# Reading a Nanobody Interface on a Bacterial KTSC Domain

## The starting design and how it sits

The target is a KTSC domain-containing protein from bacteria, and the binder is a nanobody, a single antibody domain that makes most of its contacts through three loops, CDR1, CDR2 and CDR3. Everything said here about structure and binding comes from computed predictions, not laboratory measurement.

Target sequence: MIVKFKGNSLGYSDLSEDQLYCVIGIEADHFRLLNDSGKPYLYPPEGFDIVDPREPEDWINQFGENGERYSYPGPLNQVGFFEDFFDRKHQQVSMFWRIVNRNLSKAA

Starting nanobody sequence: QVQLVESGGGLVRTGGSLRLSCAASGSLSSLYLYKWYRQAPGLQREWIATIVNRYYSKYASSVEGRFTGSRENEETVYLYLNNLEPEDTAVYYCEVVDVETDEDYWGQGTQVTVSS

Backbone model:
């Protein structure tokens, strides 16, 4: 899935207007993508236009109690994974970059 | 410790091109992101590019379409500066970020001067 950021009027200083971003997962209906600093932050989908709606084949879809969508590659879809990633735990950081680098090469 | 060696700066005419390079050496036991910044005299340092891998890069709107990052291995990144204009005159800095430790390393900078 590839999305385009609509513009800086939405107040995201770490995203660039009209730049394309590869969505690496969906968490509570939010897009997780690598921002201009290379950090995998969550952003609300309303700030983007979907340019390529095709989803990676390795995504596993899950839904919360209110129907909110969670979609990640299986190893990234574990409870607390991104908490551990942002705490810089070695296993989660290594797993994340191995999978994301592989999936970014496929999106090319 | 990671050490950075920047090169490729110089003087060019408007419309000219340069290739900057940033070579990292030392204890390369983890994955790295490469970032490029520039600072013109009297201005704040400006982010211009993030090079994640061979296939994925981001650029500031001010340079997109003119500047292109290329990463051939984990230790060296290039920044191709095309269609240079006098406002591109700045010191260009490379930053390397170790994505496992969140530690970052900076080069000394390389001067780019674009004459009219």
């Amino acid at each position: 899935m590839i999305v385009k950021f609509k513009g800086n009027s939405l107040g995201y200083s770490d995203l660039s207007e009209d730049q394309l971003y590869c969505v690496i997962g969906i968490e509570a209906d939010h897009f997780r993508l690598l921002n201009d600093s290379g950090k995998p932050y969550l952003y609300p989908p309303e700030g983007f236009d979907i340019v390529d709606p095709r989803e990676p084949e390795d995504w596993i879809n899950q839904f919360g109690e209110n129907g909110e969508r969670y979609s990640y590659p299986g190893p990234l879809n574990q409870v607390g994974f991104f908490e551990d990633f942002f705490d810089r735990k070695h296993q989660q950081v290594s797993m994340f970059w191995r999978i994301v680098n592989r999936n970014l090469s496929k999106a090319a | 410790q990671v050490q950075l060696v920047e090169s490729g700066g110089g003087l060019v005419r408007t419309g000219g091109s340069l290739r900057l390079s940033c070579a990292a050496s030392g204890s390369l036991s983890s994955l790295y992101l490469y970032k490029w910044y520039r600072q013109a005299p009297g201005l704040q340092r400006e982010w211009i590019a993030t090079i994640v891998n061979r296939y994925y890069s981001k650029y500031a709107s001010s340079v997109e379409g003119r500047f292109t990052g290329s990463r051939e291995n984990e230790e060296t990144v290039y920044l191709y500066l095309n269609n240079l204009e006098p406002e591109d005159t700045a010191v260009y800095y490379c930053e390397v970020v170790d994505v496992e430790t969140d530690e970052d390393y900076w080069g000394q900078g390389t001067q780019v001067t674009v004459s009219s």

Residues are numbered sequentially along each chain, so antibody numbering schemes do not apply.

In the starting model, the nanobody sits across a target helix and the neighboring strands. From CDR1, Leu31 and Leu33 pack on the target's Trp97, while Lys35 hydrogen-bonds to the backbone of Ser37. CDR2 covers the strands: Tyr56 packs on Cys22, Leu34 and Leu104 and hydrogen-bonds to the backbone of Cys22, and Lys58 lies over Gln19 and Tyr21. CDR3 brings Val99 to Trp97, Glu100 to Val93, and Asp102 to the positively charged Lys39 and Arg88. This design is the first reference, and each mutant is compared with the best design so far.

## Around the helix: all three loops

The first mutant carries T50N/N53H, both in CDR2. It is a poorer predicted binder than the reference. In the reference, Thr50 hydrogen-bonds to the backbone of the target's Asp36, and Asn53 hydrogen-bonds to Asn101. Neither new side chain settles into a reliable position in the model. Both can still form hydrogen bonds, so polarity alone does not explain the drop; their different sizes may matter. The reference stays.

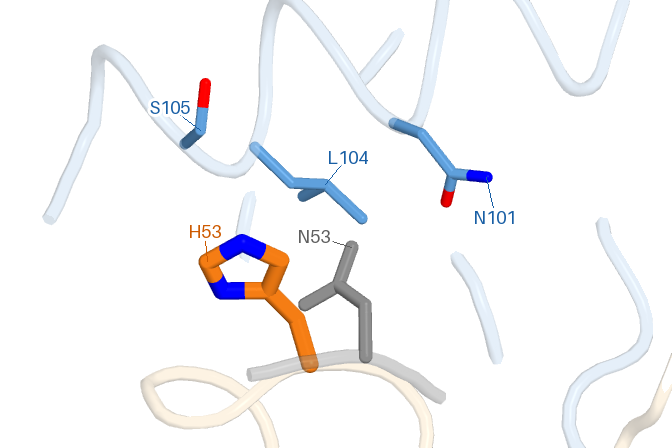
N53H laid onto the earlier design's pose, near target residues Asn101, Leu104 and Ser105; old side chain gray, new one orange, target residues blue. In every panel, a dashed line is a polar contact in that particular model; the text goes by what most predictions agree on, which may be fewer bonds.

The next mutant combines L33V in CDR1 with E100Y in CDR3. The pair is predicted to be deleterious. Leu33 packs on Gly38 and Trp97 of the target, and Glu100 packs on Val93; the model gives no trustworthy placement for either replacement. Valine is smaller than leucine and may fill less space beside Trp97, but the two substitutions are not separated here. The reference is unchanged.

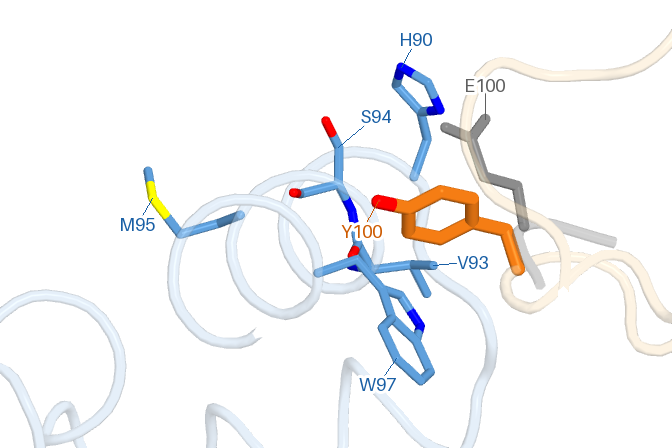
E100Y laid onto the earlier design's pose, with target residues His90, Val93, Ser94, Met95 and Trp97.

L31D changes a single CDR1 residue. This mutant is predicted to bind worse. Leu31 packs on the target's Trp97, whereas the position of Asp31 is left uncertain. A likely reason is that a small, charged side chain is a poor partner for a large aromatic surface. Leu31 remains in the reference.

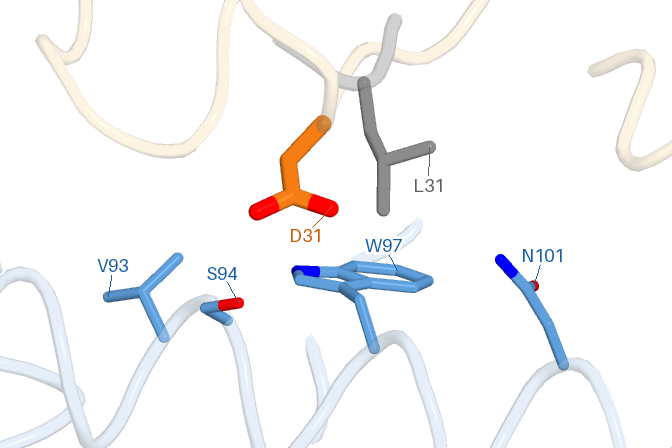
L31D laid onto the earlier design's pose, with target residues Val93, Ser94, Trp97 and Asn101.

E100L is a lone substitution in CDR3. It is predicted to be beneficial. Both the old glutamate and the new leucine pack on the target's Val93, so the partner is the same and the chemistry differs: an uncharged, nonpolar side chain plausibly suits valine better than a charged one. Leu100 is carried forward into the new reference.

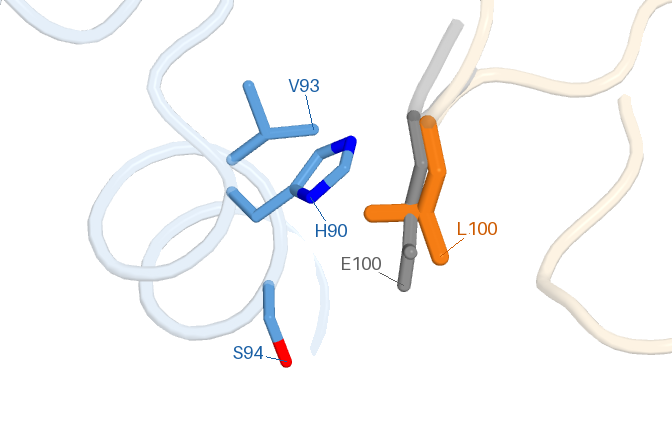
E100L beside target residues His90, Val93 and Ser94.

## The strand side of CDR2, and the charged end of CDR3

Y59E alters one residue near the end of CDR2. The mutant is predicted to bind far worse. Tyr59 hydrogen-bonds to the target's Gln19 through its own backbone, not its side chain, and Glu59 has no dependable modeled position. The listed contact therefore does not explain why the side chain matters so much. Tyr59 stays.

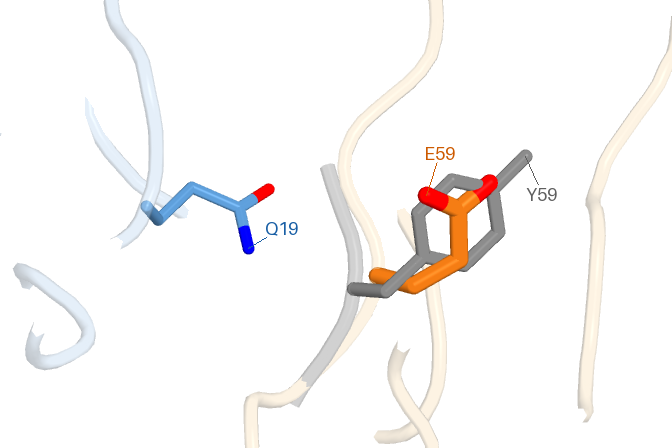
Y59E laid onto the earlier design's pose, with target residue Gln19.

The following mutant pairs Y56D with Y59Q. Its predicted binding is also far poorer than the reference's. Tyr56 packs on Cys22, Leu34 and Leu104 of the target and hydrogen-bonds to the backbone of Cys22; Tyr59 makes its backbone bond to Gln19. Both replacements are left unresolved. Aspartate lacks the large aromatic ring that covers this patch, a plausible part of the loss, though Y59Q may contribute too. Neither change is kept.

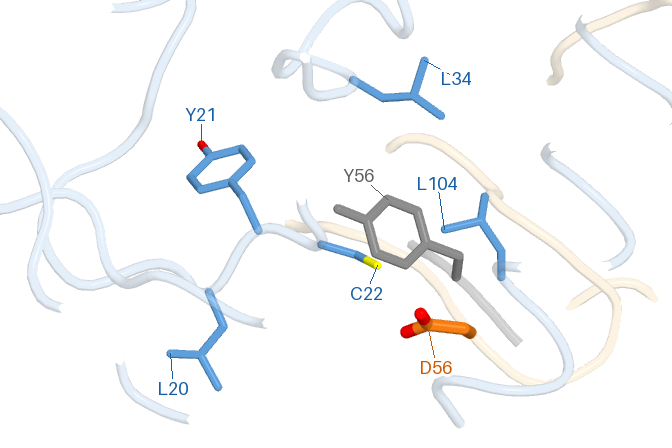
Y56D laid onto the earlier design's pose, with target residues Leu20, Tyr21, Cys22, Leu34 and Leu104.

Y55S/Y59D shortens two CDR2 side chains. Together they are predicted to be strongly deleterious. Tyr55 packs on the target's Ser105 and Ala108, and neither Ser55 nor Asp59 finds a clear place in the model. Serine offers far less surface for packing, but position 59 changes at the same time, so the cost cannot be assigned. The reference holds.

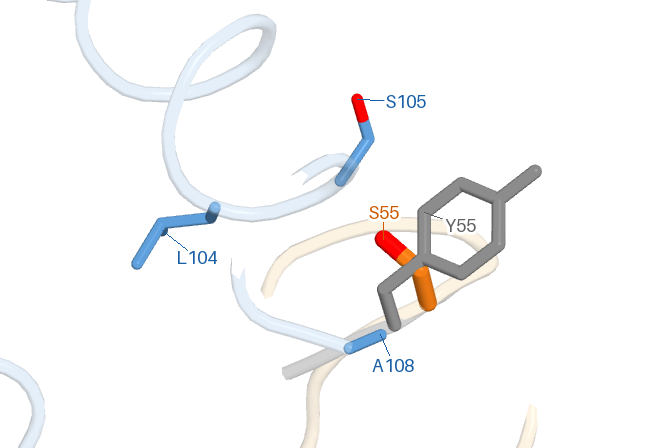
Y55S laid onto the earlier design's pose, with target residues Leu104, Ser105 and Ala108.

V99T/D102E moves to CDR3. This is a poorer predicted binder. Thr99 still packs on the target's Trp97, while Glu102 packs on and forms a salt bridge with Arg88 but no longer pairs with Lys39, as Asp102 does. The backbone bond from Tyr59 to Gln19 also disappears. Losing one of two charge pairings may contribute, but the pair does not show which substitution is responsible. Both original residues stay.

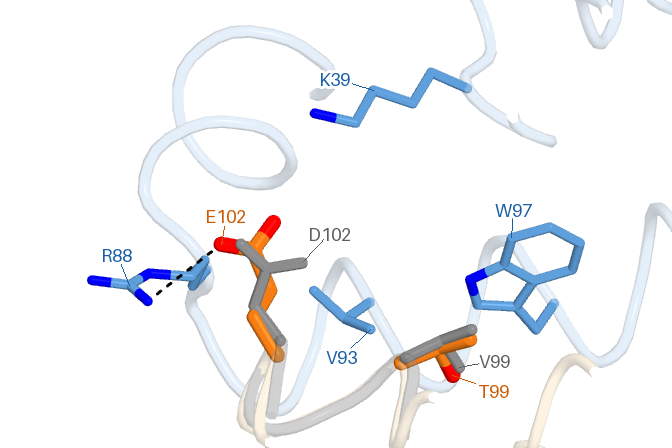
D102E and V99T, with target residues Lys39, Arg88, Val93 and Trp97.

Y56V/K58N returns to CDR2. The mutant is predicted to be far worse. It gives up the contacts of Tyr56 described above, along with those of Lys58, which packs on Gln19 and Tyr21 and hydrogen-bonds to the backbone of Leu20. The model places neither new residue with confidence. Both are smaller than the originals, so lost coverage of the strands is a reasonable inference for the pair. The reference is retained.

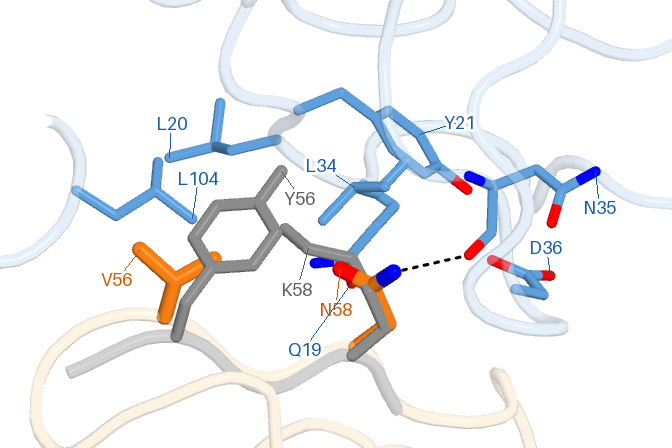
Y56V and K58N, with target residues Gln19, Leu20, Tyr21, Leu34, Asn35, Asp36 and Leu104.

## CDR1 and CDR2 working side by side

L31F/L33I reshapes the nonpolar part of CDR1. The mutant is a better predicted binder. Phe31 packs on both Trp97 and Asn101 of the target, where Leu31 reaches only Trp97; Ile33 keeps Trp97 but gives up Gly38. Elsewhere, the backbone of Leu100 gains a hydrogen bond to Arg88, while Asp102 loses its salt bridge with that residue. The broad aromatic ring at 31 plausibly helps, though the pair is untested apart. Both substitutions enter the reference.

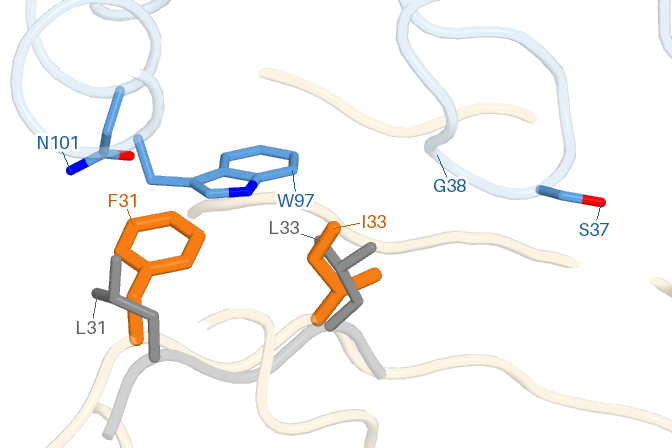
L31F and L33I, with target residues Ser37, Gly38, Trp97 and Asn101.

S30E in CDR1 joins K58L in CDR2. This combination is predicted to bind far better. Ser30 has no steady target contact, whereas Glu30 forms a salt bridge with Arg98, a natural match of opposite charges. Leu58 keeps the packing on Gln19 and Tyr21 but loses lysine's bond to the backbone of Leu20. Trp47 and Ser61 gain hydrogen bonds to the backbones of Asp36 and Glu17, while Tyr56 no longer packs on Leu34. The gain belongs to the pair, and both residues are carried forward.

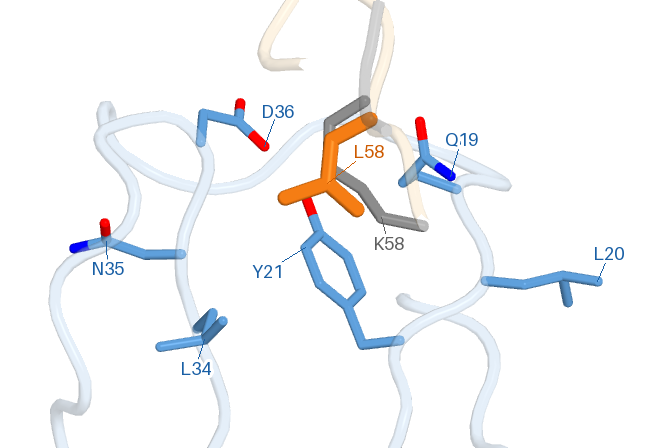
K58L, with target residues Gln19, Leu20, Tyr21, Leu34, Asn35 and Asp36.

Y56F/L58I makes two conservative-looking changes in CDR2. It is nevertheless predicted to be far worse. Phe56 still packs on Cys22 and Leu104 and adds Tyr21, but without tyrosine's hydroxyl it loses the hydrogen bond to the backbone of Cys22. Ile58 keeps Gln19 and Tyr21 and adds Asp36. The missing hydrogen bond is a plausible cause, since packing is largely preserved, but the effect of Ile58 is not isolated. The reference keeps Tyr56 and Leu58.

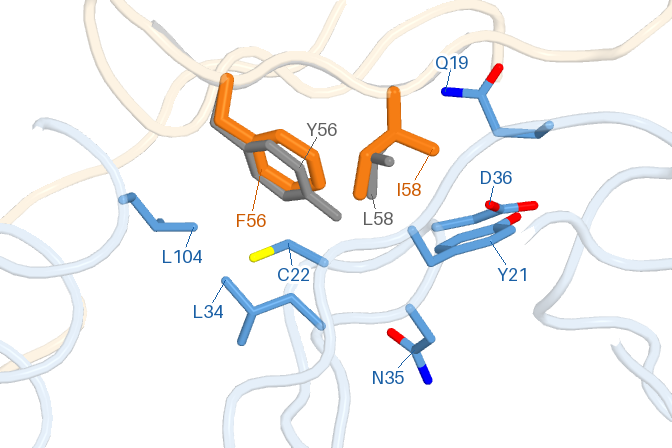
L58I and Y56F, with target residues Gln19, Tyr21, Cys22, Leu34, Asn35, Asp36 and Leu104.

K35N/N53T changes one polar residue in CDR1 and another in CDR2. The pair is predicted to be strongly deleterious. Lys35 packs on Ser37 and hydrogen-bonds to its backbone, while Asn35 has only faint contact with Asp36 and Ser37. Thr53 packs on Asn101 instead of hydrogen-bonding to it. Leu58 also loses Gln19, and Ser61 loses its bond to Glu17. Weaker polar contacts may explain the result, but the blame cannot be divided. Neither substitution is adopted.

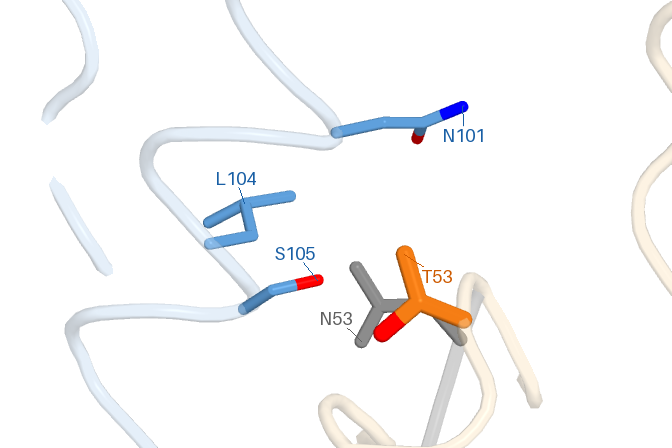
N53T, with target residues Asn101, Leu104 and Ser105.

Y56F/Y59R tests the phenylalanine with a different partner. Again the mutant is predicted to bind far worse. Phe56 keeps Cys22 and Leu104 but not the hydrogen bond to Cys22's backbone, and Arg59 preserves the backbone bond to Gln19. The lost hydroxyl is again a plausible contributor, although Y59R may also be costly in ways these contacts do not show. Both tyrosines remain.

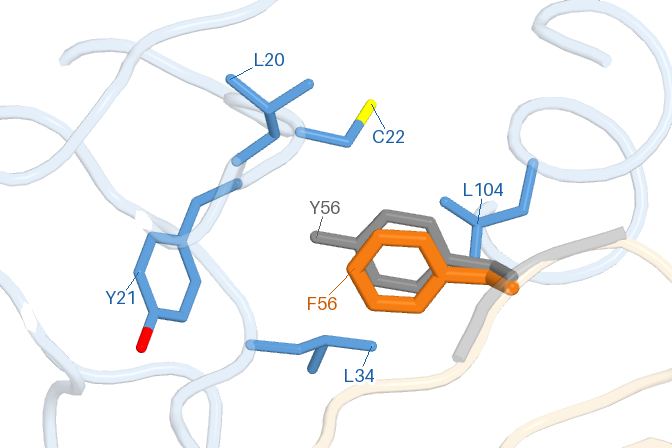
Y56F, with target residues Leu20, Tyr21, Cys22, Leu34 and Leu104.

## The CDR3 tip, and the loops beside it

L100F enlarges the nonpolar residue in CDR3. It is predicted to be neutral. Phe100 keeps Val93 and Ser94 and adds His90, but the backbone hydrogen bonds from residues 99 and 100 to Arg88 are lost. Val52 gains packing on Trp97 as Phe31 loses Asn101. Added packing may offset the lost bonds. Leu100 stays in the reference.

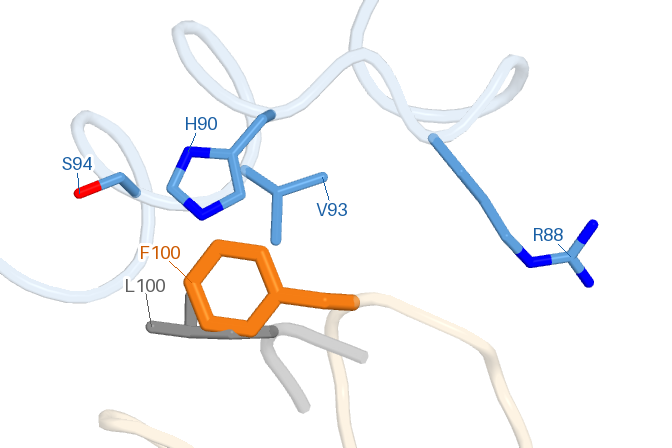
L100F, with target residues Arg88, His90, Val93 and Ser94.

D102E now appears alone. It makes no appreciable difference to predicted binding. Asp102 packs on Arg88 in the current reference; Glu102 does so too and adds a salt bridge, while Phe31 loses its contact with Asn101. Both side chains are negatively charged, which may be why either is tolerated beside arginine. Asp102 is kept.

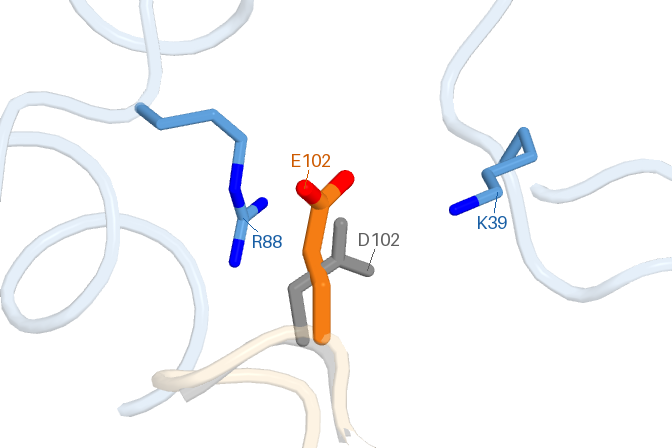
D102E, with target residues Lys39 and Arg88.

L58S isolates position 58. The mutant is predicted to be far worse. Leu58 packs on Gln19 and Tyr21, but Ser58 retains only Gln19. The smaller, more polar side chain probably covers the strand surface less well. Leu58 stays.

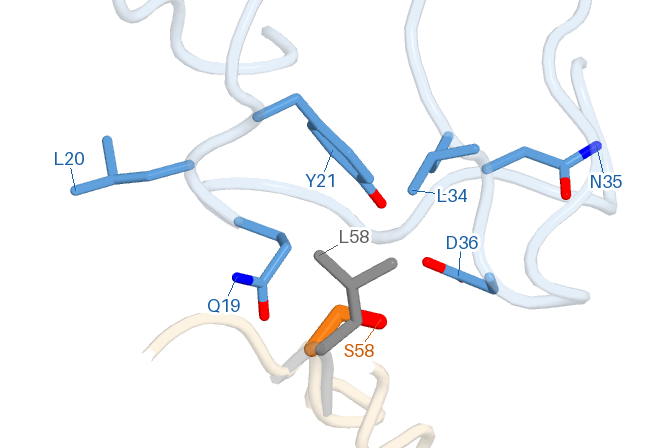
L58S, with target residues Gln19, Leu20, Tyr21, Leu34, Asn35 and Asp36.

F31W/N53D changes CDR1 and CDR2 together. This is a far poorer predicted binder. Phe31 packs on Trp97, Arg98 and Asn101, and Asn53 hydrogen-bonds to Asn101; both replacements lack a reliable modeled position. Tryptophan's greater bulk or aspartate's added charge could be at fault, but nothing here separates them. The reference remains as it was.

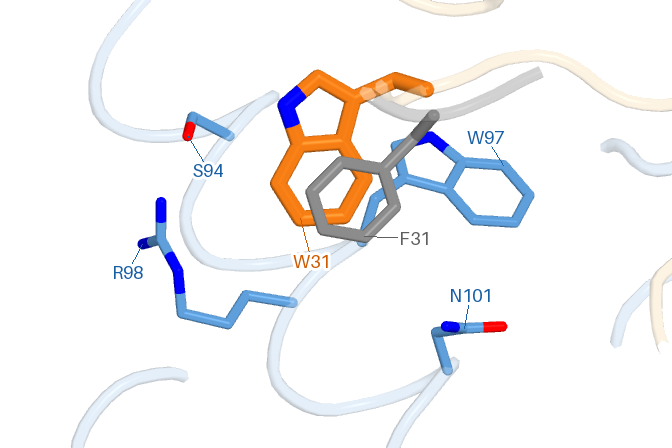
F31W laid onto the earlier design's pose, with target residues Ser94, Trp97, Arg98 and Asn101.

The overall best is therefore the design carrying S30E/L31F/L33I/K58L/E100L, predicted to bind far better than the starting nanobody.

Final nanobody sequence: QVQLVESGGGLVRTGGSLRLSCAASGSLSEFYIYKWYRQAPGLQREWIATIVNRYYSLYASSVEGRFTGSRENEETVYLYLNNLEPEDTAVYYCEVVDVLTDEDYWGQGTQVTVSS

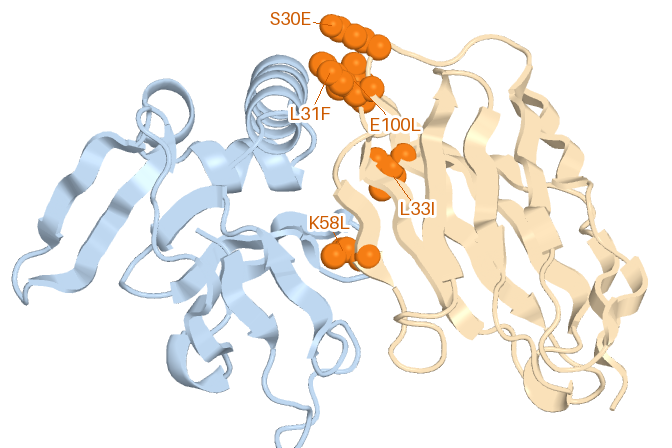
The whole final complex, with the target pale blue, the binder pale orange, and the side chains that differ from the start as orange spheres.

## What this target wants from a binder

The predictions favor a nonpolar CDR1 surface against the target's Trp97. Phe31 with Ile33 does well, Asp31 alone does poorly, and Trp31 remains uncertain because it is tried only with N53D. Glu30 offers a sensible charge match for Arg98, although its benefit is never separated from that of Leu58.

On the strand side, position 58 favors a nonpolar side chain of leucine's size over Gln19 and Tyr21; serine there is clearly unfavorable. Position 56 favors tyrosine, which combines an aromatic ring with a hydrogen bond to Cys22's backbone. Every replacement tried there does far worse, but always alongside another change. Tyr59 is also worth keeping: glutamate alone is very costly, for reasons the contacts leave open.

In CDR3, position 100 favors leucine over glutamate near Val93, with phenylalanine about equal to leucine. Position 102 accepts either acidic residue beside Arg88. Keeping Lys35, Thr50, Asn53 and Tyr55 is the cautious choice, since their replacements appear only in losing pairs. The changes to avoid are charge against Trp97, a small polar residue at 58, and the loss of Tyr56's hydroxyl, the last with the doubt that paired substitutions leave.